A minibinder for a Patescibacteria Nudix hydrolase domain-containing protein

The chemical problem here is to cover a surface where small hydrophobic patches lie among charged side chains and exposed backbone. A binder has to shield the greasy parts while giving each polar group it covers a partner to replace water. Our target is a Nudix hydrolase domain-containing protein from the Patescibacteria group, and our binder has 65 residues. Every structure and binding effect we discuss is a computational prediction, not a laboratory measurement.

The target sequence is MNKNLVLVSGAIVFREQHNKPEWFLIKHQDDDVWEIPKVTVRRGESSVRAALRMMGEKAFMTTRVLEEVGRAGGVTNINGKIVPQRYLYYLMLSKSFAKDIIGFPDANWFDYSQTVKKLSSKREKTMLKEARGVYKKWKKERKAKKKNP

The starting binder is EEYNEEEFFRLLFGLVGLYNAAQDAGLPDEQDEAMEIIDALENGDDDYETTQRRLEDLARRFAAQ

In silico complex, binder last:
């Protein structure tokens, strides 16, 4: 990877309720803005490890990375310098959910249409749309695997 | 080695599959090894050929469990 690039790992986490997916969003208390959980990838850490670590540490949630959803570029400011930034988004299945979410000020699960409405970022709306497509493909493959193990 | 997006993600999700399988089987050493290989791939410490060999070696040892 490019050493001058800041990697951000985004966790597009779903759970299944009544045979339909619900999507996990967090809200920062300061601006009432819902977003996909994301974390800067540490040195020596993969983006996959970073997503799992974030969900385990901040949401007390055991998750499973299933598929890549998409990538996006950007810039960030580090010590007065404009540095390129790259977002990596993964589709993740919630294997459990914690009663108390300690590391996020507010968090909730929403159906697809509510999730799209709550996201303010065009990037994250696009990623959610892609994630739904990836989810449908994953679900079809899982059904086929059960039928023909 | 020149970056190849298709090969990178093919290897990555082969290893993620092994990581998930090891977790389900309660095999923490194999789970940790899968993640170490993922780290090495993404950090550029291993090329694709090395990553493929490590993936195959881990898969064989996992299947022997």
């Amino acid at each position: 990877m490019n050493k001058n690039l800041v990697l951000v790992s985004g966790a597009i986490v779903f759970r299944e309720q009544h045979n339909k997916p619900e999507w996990f969003l967090i809200k920062h208390q300061d601006d009432d803005v819902w977003e996909i959980p994301k974390v800067t990838v540490r040195r020596g850490e993969s983006s996959v490890r970073a997503a799992l670590r974030m969900m385990g540490e901040k949401a007390f949630m055991t998750t499973r990375v299933l598929e890549e959803v998409g990538r996006a570029g950007g810039v960030t400011n580090i010590n007065g310098k404009i540095v390129p930034q790259r977002y990596l988004y993964y589709l993740m299945l919630s294997k459990s959910f914690a009663k108390d979410i300690i590391g996020f000020p507010d968090a909730n699960w929403f159906d697809y249409s509510q999730t799209v409405k709550k996201l303010s970022s065009k990037r994250e709306k696009t990623m959610l749309k892609e994630a739904r497509g990836v989810y449908k493909k994953w679900k079809k493959e899982r059904k086929a695997k059960k039928k023909n193990p | 080695e020149e970056y190849n997006e298709e090969e990178f993600f093919r290897l990555l999700f082969g290893l993620v599959g092994l990581y998930n399988a090891a977790q389900d089987a309660g095999l923490p050493d194999e789970q940790d090894e899968a993640m170490e290989i993922i780290d090495a791939l993404e950090n550029g410490d291993d090329d694709y050929e090395t990553t493929q060999r490590r993936l195959e070696d881990l898969a064989r040892r996992f299947a022997a469990q």

In the starting model, the binder's first helix lies along the target's strands, from R64 to R71, and reaches its helical residues V48 and L52. The second helix meets the target from G44 to R49, where a loop runs into a helix. Mutations always refer to the binder, and each variant is built on the best design so far, the incumbent.

1. The E6P, F13S variant is predicted to bind far less tightly than the starting design, which remains the incumbent. Binder F13 lies across the target's V65, L66, E67, E68 and Y90; serine keeps no steady contact, and the binder's E5 also loses its salt bridge to the target's R71. Position 6 makes no lasting contact either way, but proline may disturb the first helix, so we cannot assign the blame.

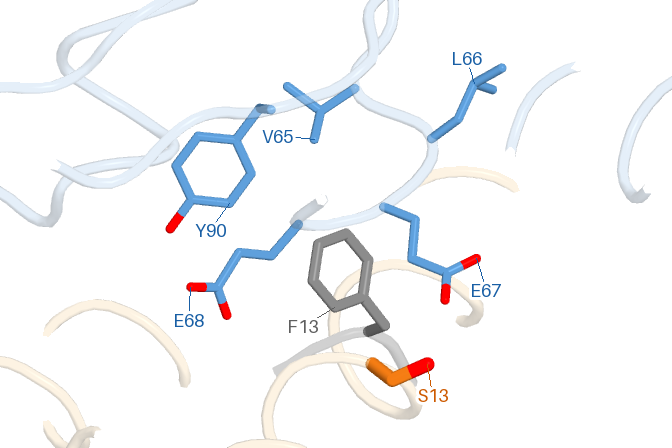
F13S beside target V65, L66, E67, E68 and Y90, with the old side chain in gray, the new one in orange and target residues in blue. The close-ups each come from a single predicted structure, whose polar contacts are dashed; the description keeps to bonds found in a majority of the models.

2. Computationally, the binder carrying F8I, N20W and E42Q compares very unfavorably with the incumbent, and cannot be placed reliably on the target. Binder F8 has no steady contact to lose, but N20 hydrogen-bonds to the backbone of target V65, and E42 to both backbone and side chain of target S47. Tryptophan's bulk or glutamine's missing charge could upset these bonds.

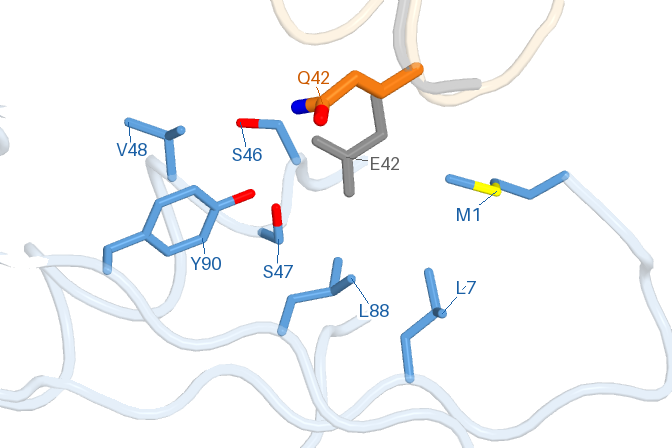
E42Q, with the variant laid onto the earlier pose, near target S46, S47 and V48.

3. With F9L, F13E and V16I, the complex is predicted to form more readily, and all three carry forward. Binder L9 keeps the contact with target E68 but lets go of R71, I16 keeps V65 but leaves V48, and E13 gives up all the phenylalanine's contacts. Meanwhile the binder's M35 and I38 settle against target V48, and its Y3 hydrogen-bonds to target R71. The contacts do not clearly explain the gain, but F13 is evidently dispensable in this combination.

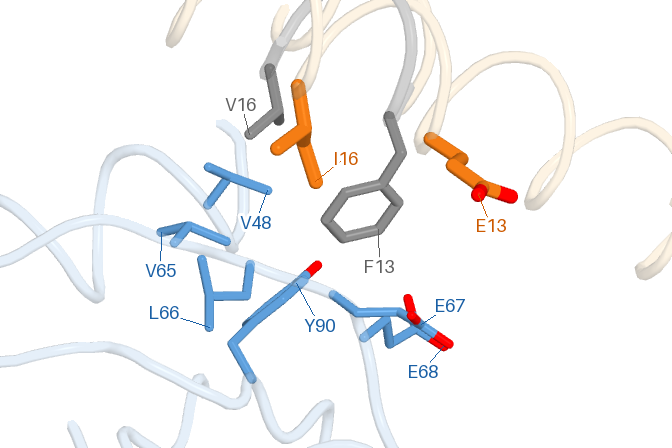
F13E and V16I near target V48, V65, E67, E68 and Y90.

4. In the M35L, D39E variant, predicted recognition of the target is much poorer, with no dependable placement. In the incumbent, binder M35 rests against target V48 and R49, while D39 hydrogen-bonds to target S46 and forms a salt bridge with R49. Both mutations look conservative, yet a branched leucine or a longer acid may not fit the same geometry.

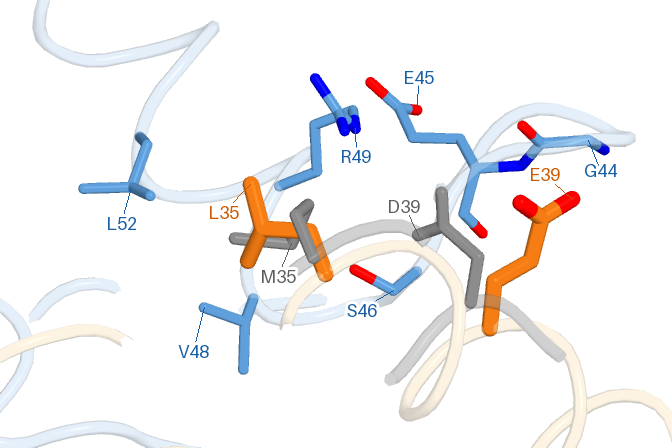
D39E and M35L near target S46, V48, R49 and L52.

5. Checked in silico, D24W, E36W and D39Y look like a downgrade. The binder adopts a different pose, in which none of the new aromatics holds a steady contact. The salt bridges from binder D24 to target R64 and from D39 to target R49 are gone; E36 only grazes R49 to begin with. Stripping acids that face arginines is a plausible cause.

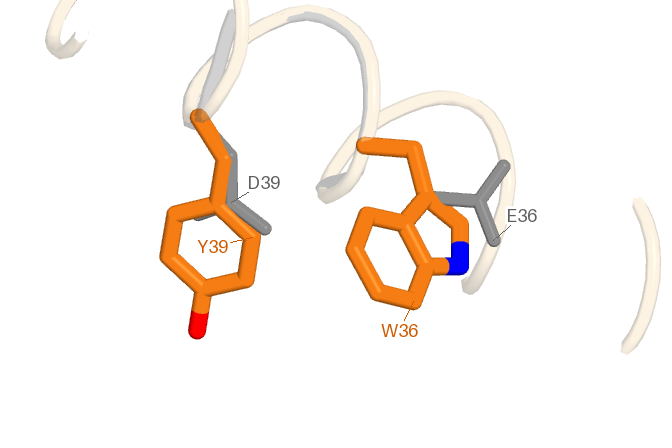
D39Y and E36W, with the old binder laid onto the new pose and no target residue close enough to draw.

6. Against the incumbent, Y3F with Q23E likely wins on binding, and both mutations are kept. Binder F3, in a loop, lacks the hydroxyl and loses the hydrogen bond to target R71. On the first helix, however, a glutamine that merely brushes target R64 becomes a glutamate bridging R64 and K95. That charge pairing is the more natural explanation, though it is not tested alone.

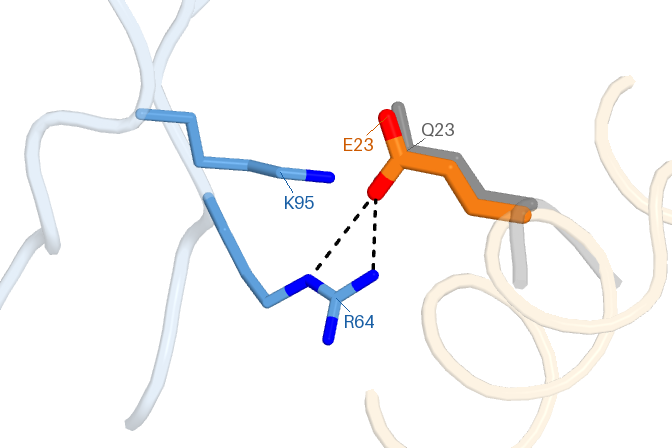
Q23E with target R64 and K95.

7. The E36L, D39N, E42D variant is predicted to bind much less tightly, and the model cannot settle on a pose. Binder E36 is marginal to the interface, but D39N removes the charge facing target R49, and E42D shortens the arm that reaches target S47. Reach may matter here as much as charge.

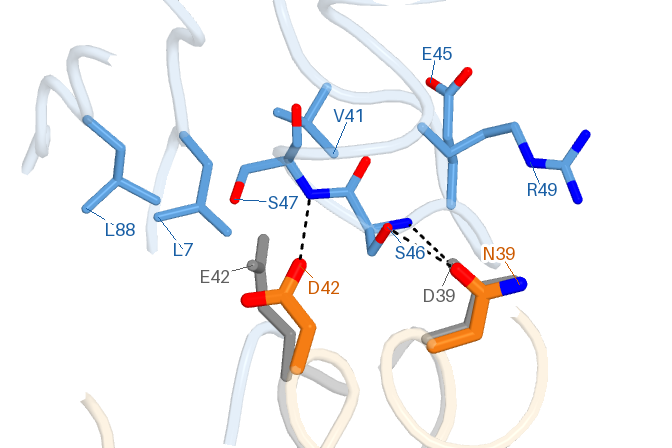
E42D and D39N near target S46, S47 and R49.

8. In the computation, the binder carrying F3L and I38K fares far worse than the incumbent, and its position becomes uncertain. Binder F3 only skims target R71, whereas I38 sits against target V48. Lysine puts a charge at that hydrophobic contact, close to the target's positive R49, which makes it the likelier culprit.

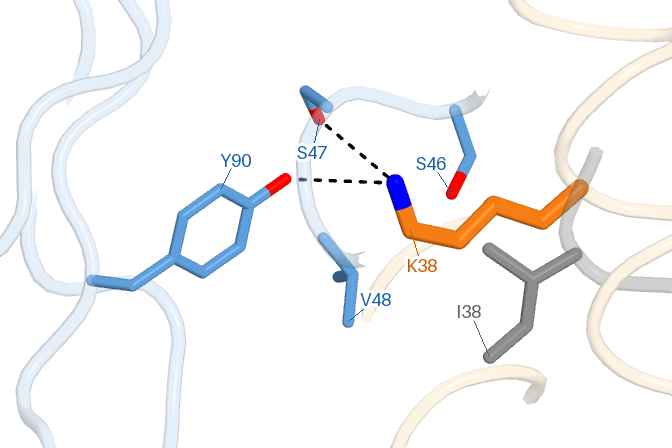
I38K near target S46, S47, V48 and Y90.

9. With N20W and E23N, the modelled complex forms far less readily, and no trustworthy pose emerges. In the incumbent, binder N20 hydrogen-bonds with target R64 and V65, and E23 pairs with target R64 and K95. A bulky ring and a neutral amide probably serve this polar corner poorly.

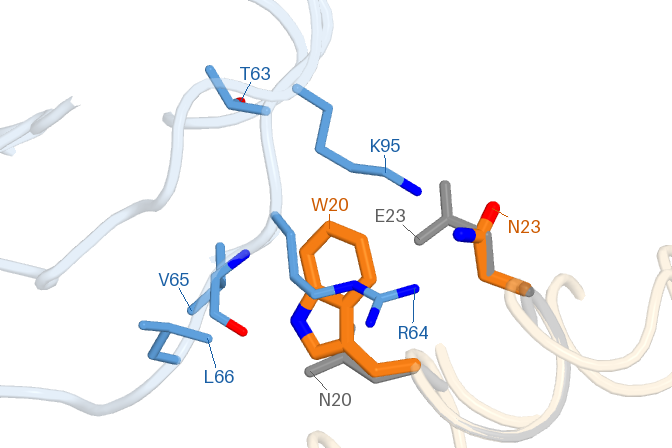
N20W and E23N, with the variant laid onto the earlier pose, near target R64, V65 and K95.

10. In the E5Y, F8Y variant, computed recognition improves, and we have a new incumbent. Binder E5 by now hardly reaches target R71, whereas Y5 lies against E68 and R71 and hydrogen-bonds to E68. Tyrosine suits such a spot, offering a ring for the long side chains and a hydroxyl for the carboxylate. Binder position 8 loosens from a contact with target R71 to a graze of R71 and E68, so Y5 probably supplies the gain.

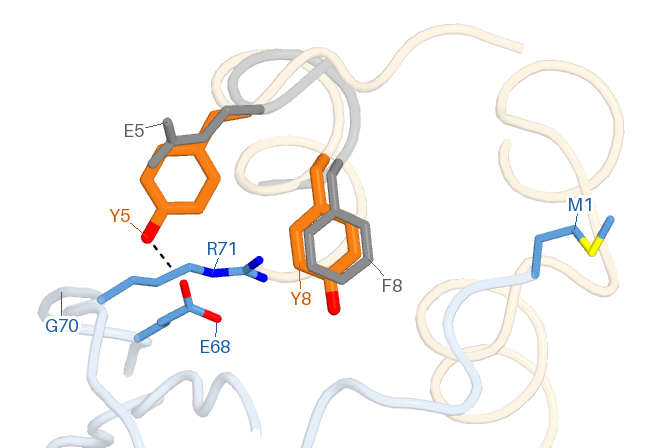
E5Y and F8Y near target E68, G70 and R71.

11. Modelled together, D39S, E42I and N43P look like a severe downgrade, and the pose shifts. Binder S39 scarcely reaches target S46 and cannot form the salt bridge to R49, I42 loses the hydrogen bonds to target S47, and P43 loses asparagine's bond to the backbone of target G44. With the second helix's polar network dismantled, the binder's M35 also leaves target V48.

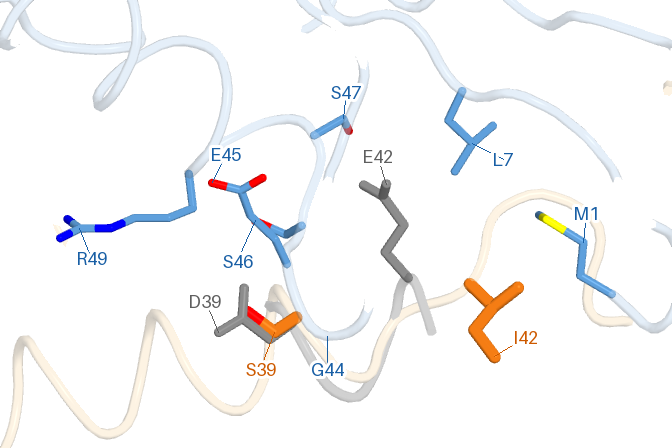
E42I and D39S near target G44, S46, S47 and R49.

12. Against the incumbent, the combination of L9N, E42H and N43Y likely loses by a wide margin. Binder H42 touches target L7, S46 and S47, and Y43 still touches G44, but neither keeps its predecessor's hydrogen bonding. Binder N9 and Y5 both lose their packing against target E68, and a new bond from Y8 to target R71 does not compensate. Touching the loop seems a poor substitute for bonding to it.

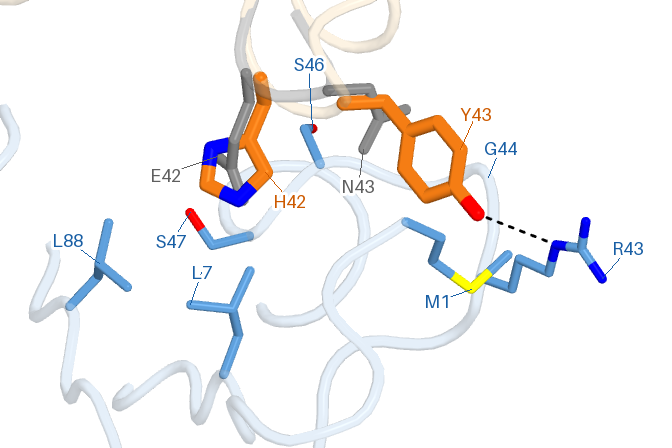
E42H and N43Y near target L7, G44, S46 and S47.

13. The N20H, D39Y variant is predicted to bind about as tightly as the incumbent, which stays. Binder H20 preserves the hydrogen bond to the backbone of target V65. Y39 trades aspartate's polar bonds for packing along target G44, E45 and S46. The binder's E23 loses its salt bridges, while its Y8 bonds to target R71 and its E13 meets target E67. So D39 is replaceable in this setting, and the tyrosine alone may not explain variant 5.

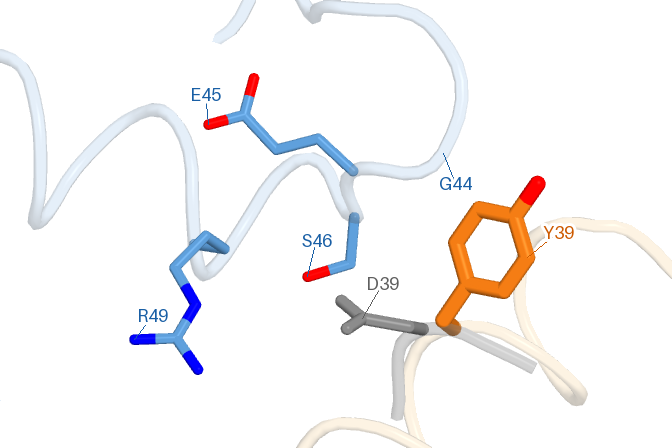
D39Y near target G44, E45, S46 and R49.

14. Computationally, the binder carrying Y5D and N20I compares very poorly with the incumbent. Binder D5 loses tyrosine's contacts and brings a like charge toward target E68, from which binder L9 also withdraws. I20 still leans on target R64, but its side chain cannot hydrogen-bond to the backbone of V65. Either loss could be costly.

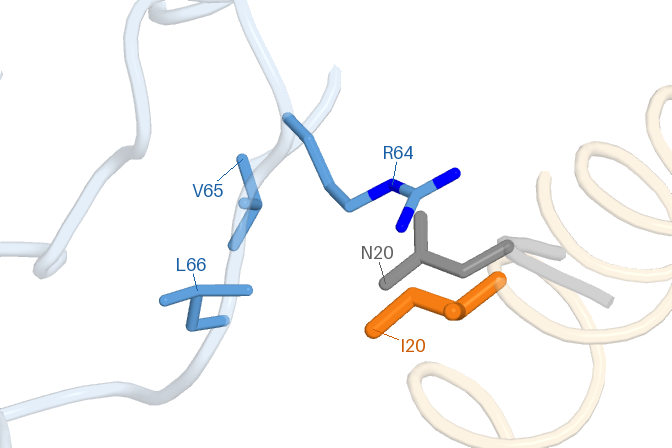
N20I beside target R64, V65 and L66.

15. With N20Y, E23F and E36Y, the complex is expected to form much less readily. Binder Y20 keeps the bond to the backbone of target V65, and position 36 remains at the fringe of target R49. The clearest loss is at binder position 23, where phenylalanine only brushes target R64 and the salt bridges to R64 and K95 vanish. Keeping the backbone bond is not sufficient.

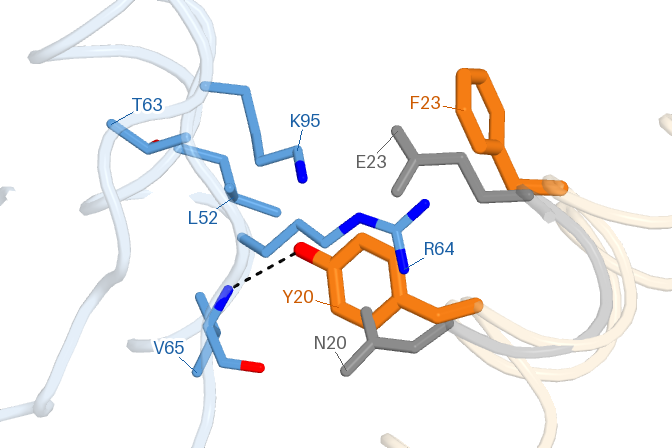
N20Y and E23F near target R64, V65 and K95.

16. In the Y5H, E23V variant, predicted recognition is poorer than in the incumbent. Binder H5 still lies against target R71 but no longer reaches E68, and V23 has no lasting contact with the target. Both ends of the first helix give up polar partners, so the two may share the cost.

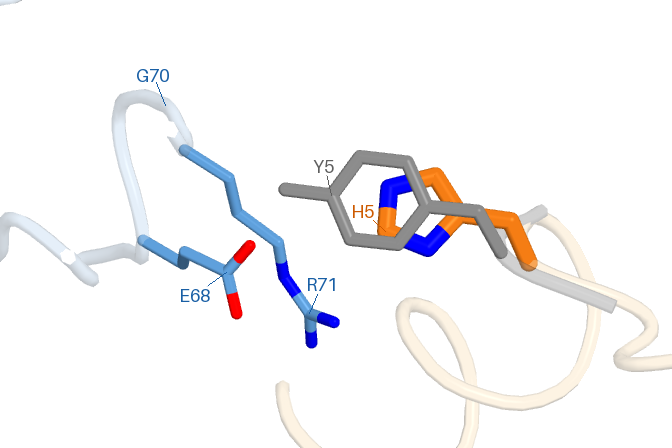
Y5H near target E68, G70 and R71.

17. Checked in silico, L12N with N20E looks like a large downgrade, with no credible binding arrangement. Binder L12 lightly touches target V48, E68 and Y90, and may also support the binder's own core. Glutamate at binder position 20 might seem to suit target R64, but it lacks the side-chain hydrogen-bond donor that asparagine can offer the backbone of V65.

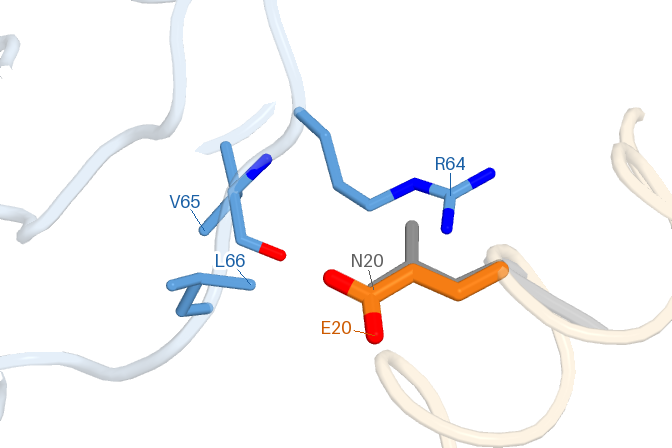
N20E, with the variant laid onto the earlier pose, near target R64, V65 and L66.

18. Against the incumbent, L9N with N20I likely loses heavily on binding. Binder N9 leaves target E68 to hydrogen-bond with R71, and binder Y5 loses its hold on E68 too. I20 contacts target R64 and L66 but again forfeits the bond to V65. Both L9N variants loosen Y5, suggesting that leucine helps position the ring.

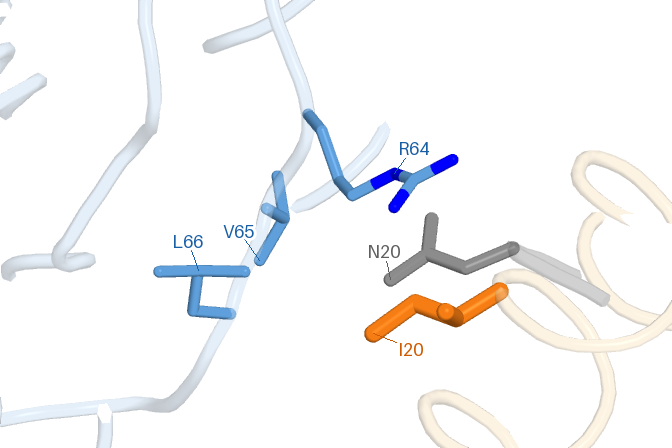
N20I near target R64, V65 and L66.

The best design overall is variant 10, which carries Y3F, E5Y, F8Y, F9L, F13E, V16I and Q23E. It is predicted to bind far better than the start, with a confidently modelled interface.

Its sequence is EEFNYEEYLRLLEGLIGLYNAAEDAGLPDEQDEAMEIIDALENGDDDYETTQRRLEDLARRFAAQ

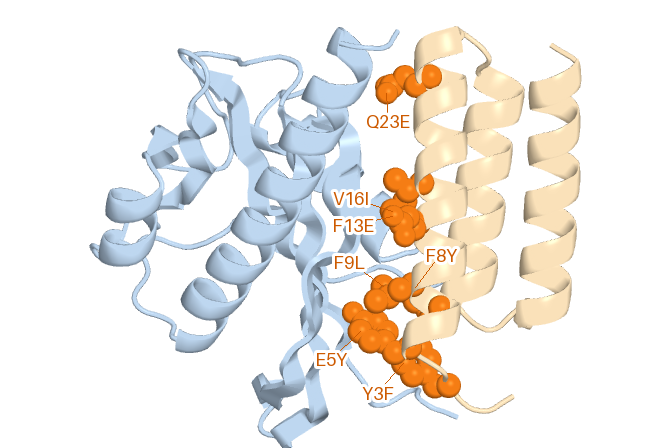
The final complex, with the target in pale blue, the binder in pale orange and side chains that differ from the start as orange spheres.

What, then, does this target want? Mutations always come in groups here, so each preference is an inference. On the binder's first helix, the predictions favor tyrosine at 5 and leucine at 9 against target E68, with the tyrosine also covering R71. They favor hydrophobic side chains at 16 and 19 against target V65 and L52, and a compact hydrogen-bonding residue at 20, asparagine or perhaps histidine, for the backbone of V65. Acids at 23 and 24 answer target R64, with 23 also reaching K95. Position 13 needs no aromatic ring.

On the second helix, the predictions favor M35 and I38 over target V48, glutamate at 42 for target S47, and asparagine at 43 for the backbone of target G44. Aspartate at 39 suits target S46 and R49, although tyrosine is tolerated in one combination. They disfavor variants that put a charge at 38, proline in a helix, or isoleucine or a large aromatic at 20, and those that replace the glutamates at 23 or 42. Above all, be wary of trading a well-placed hydrogen bond or salt bridge for mere bulk.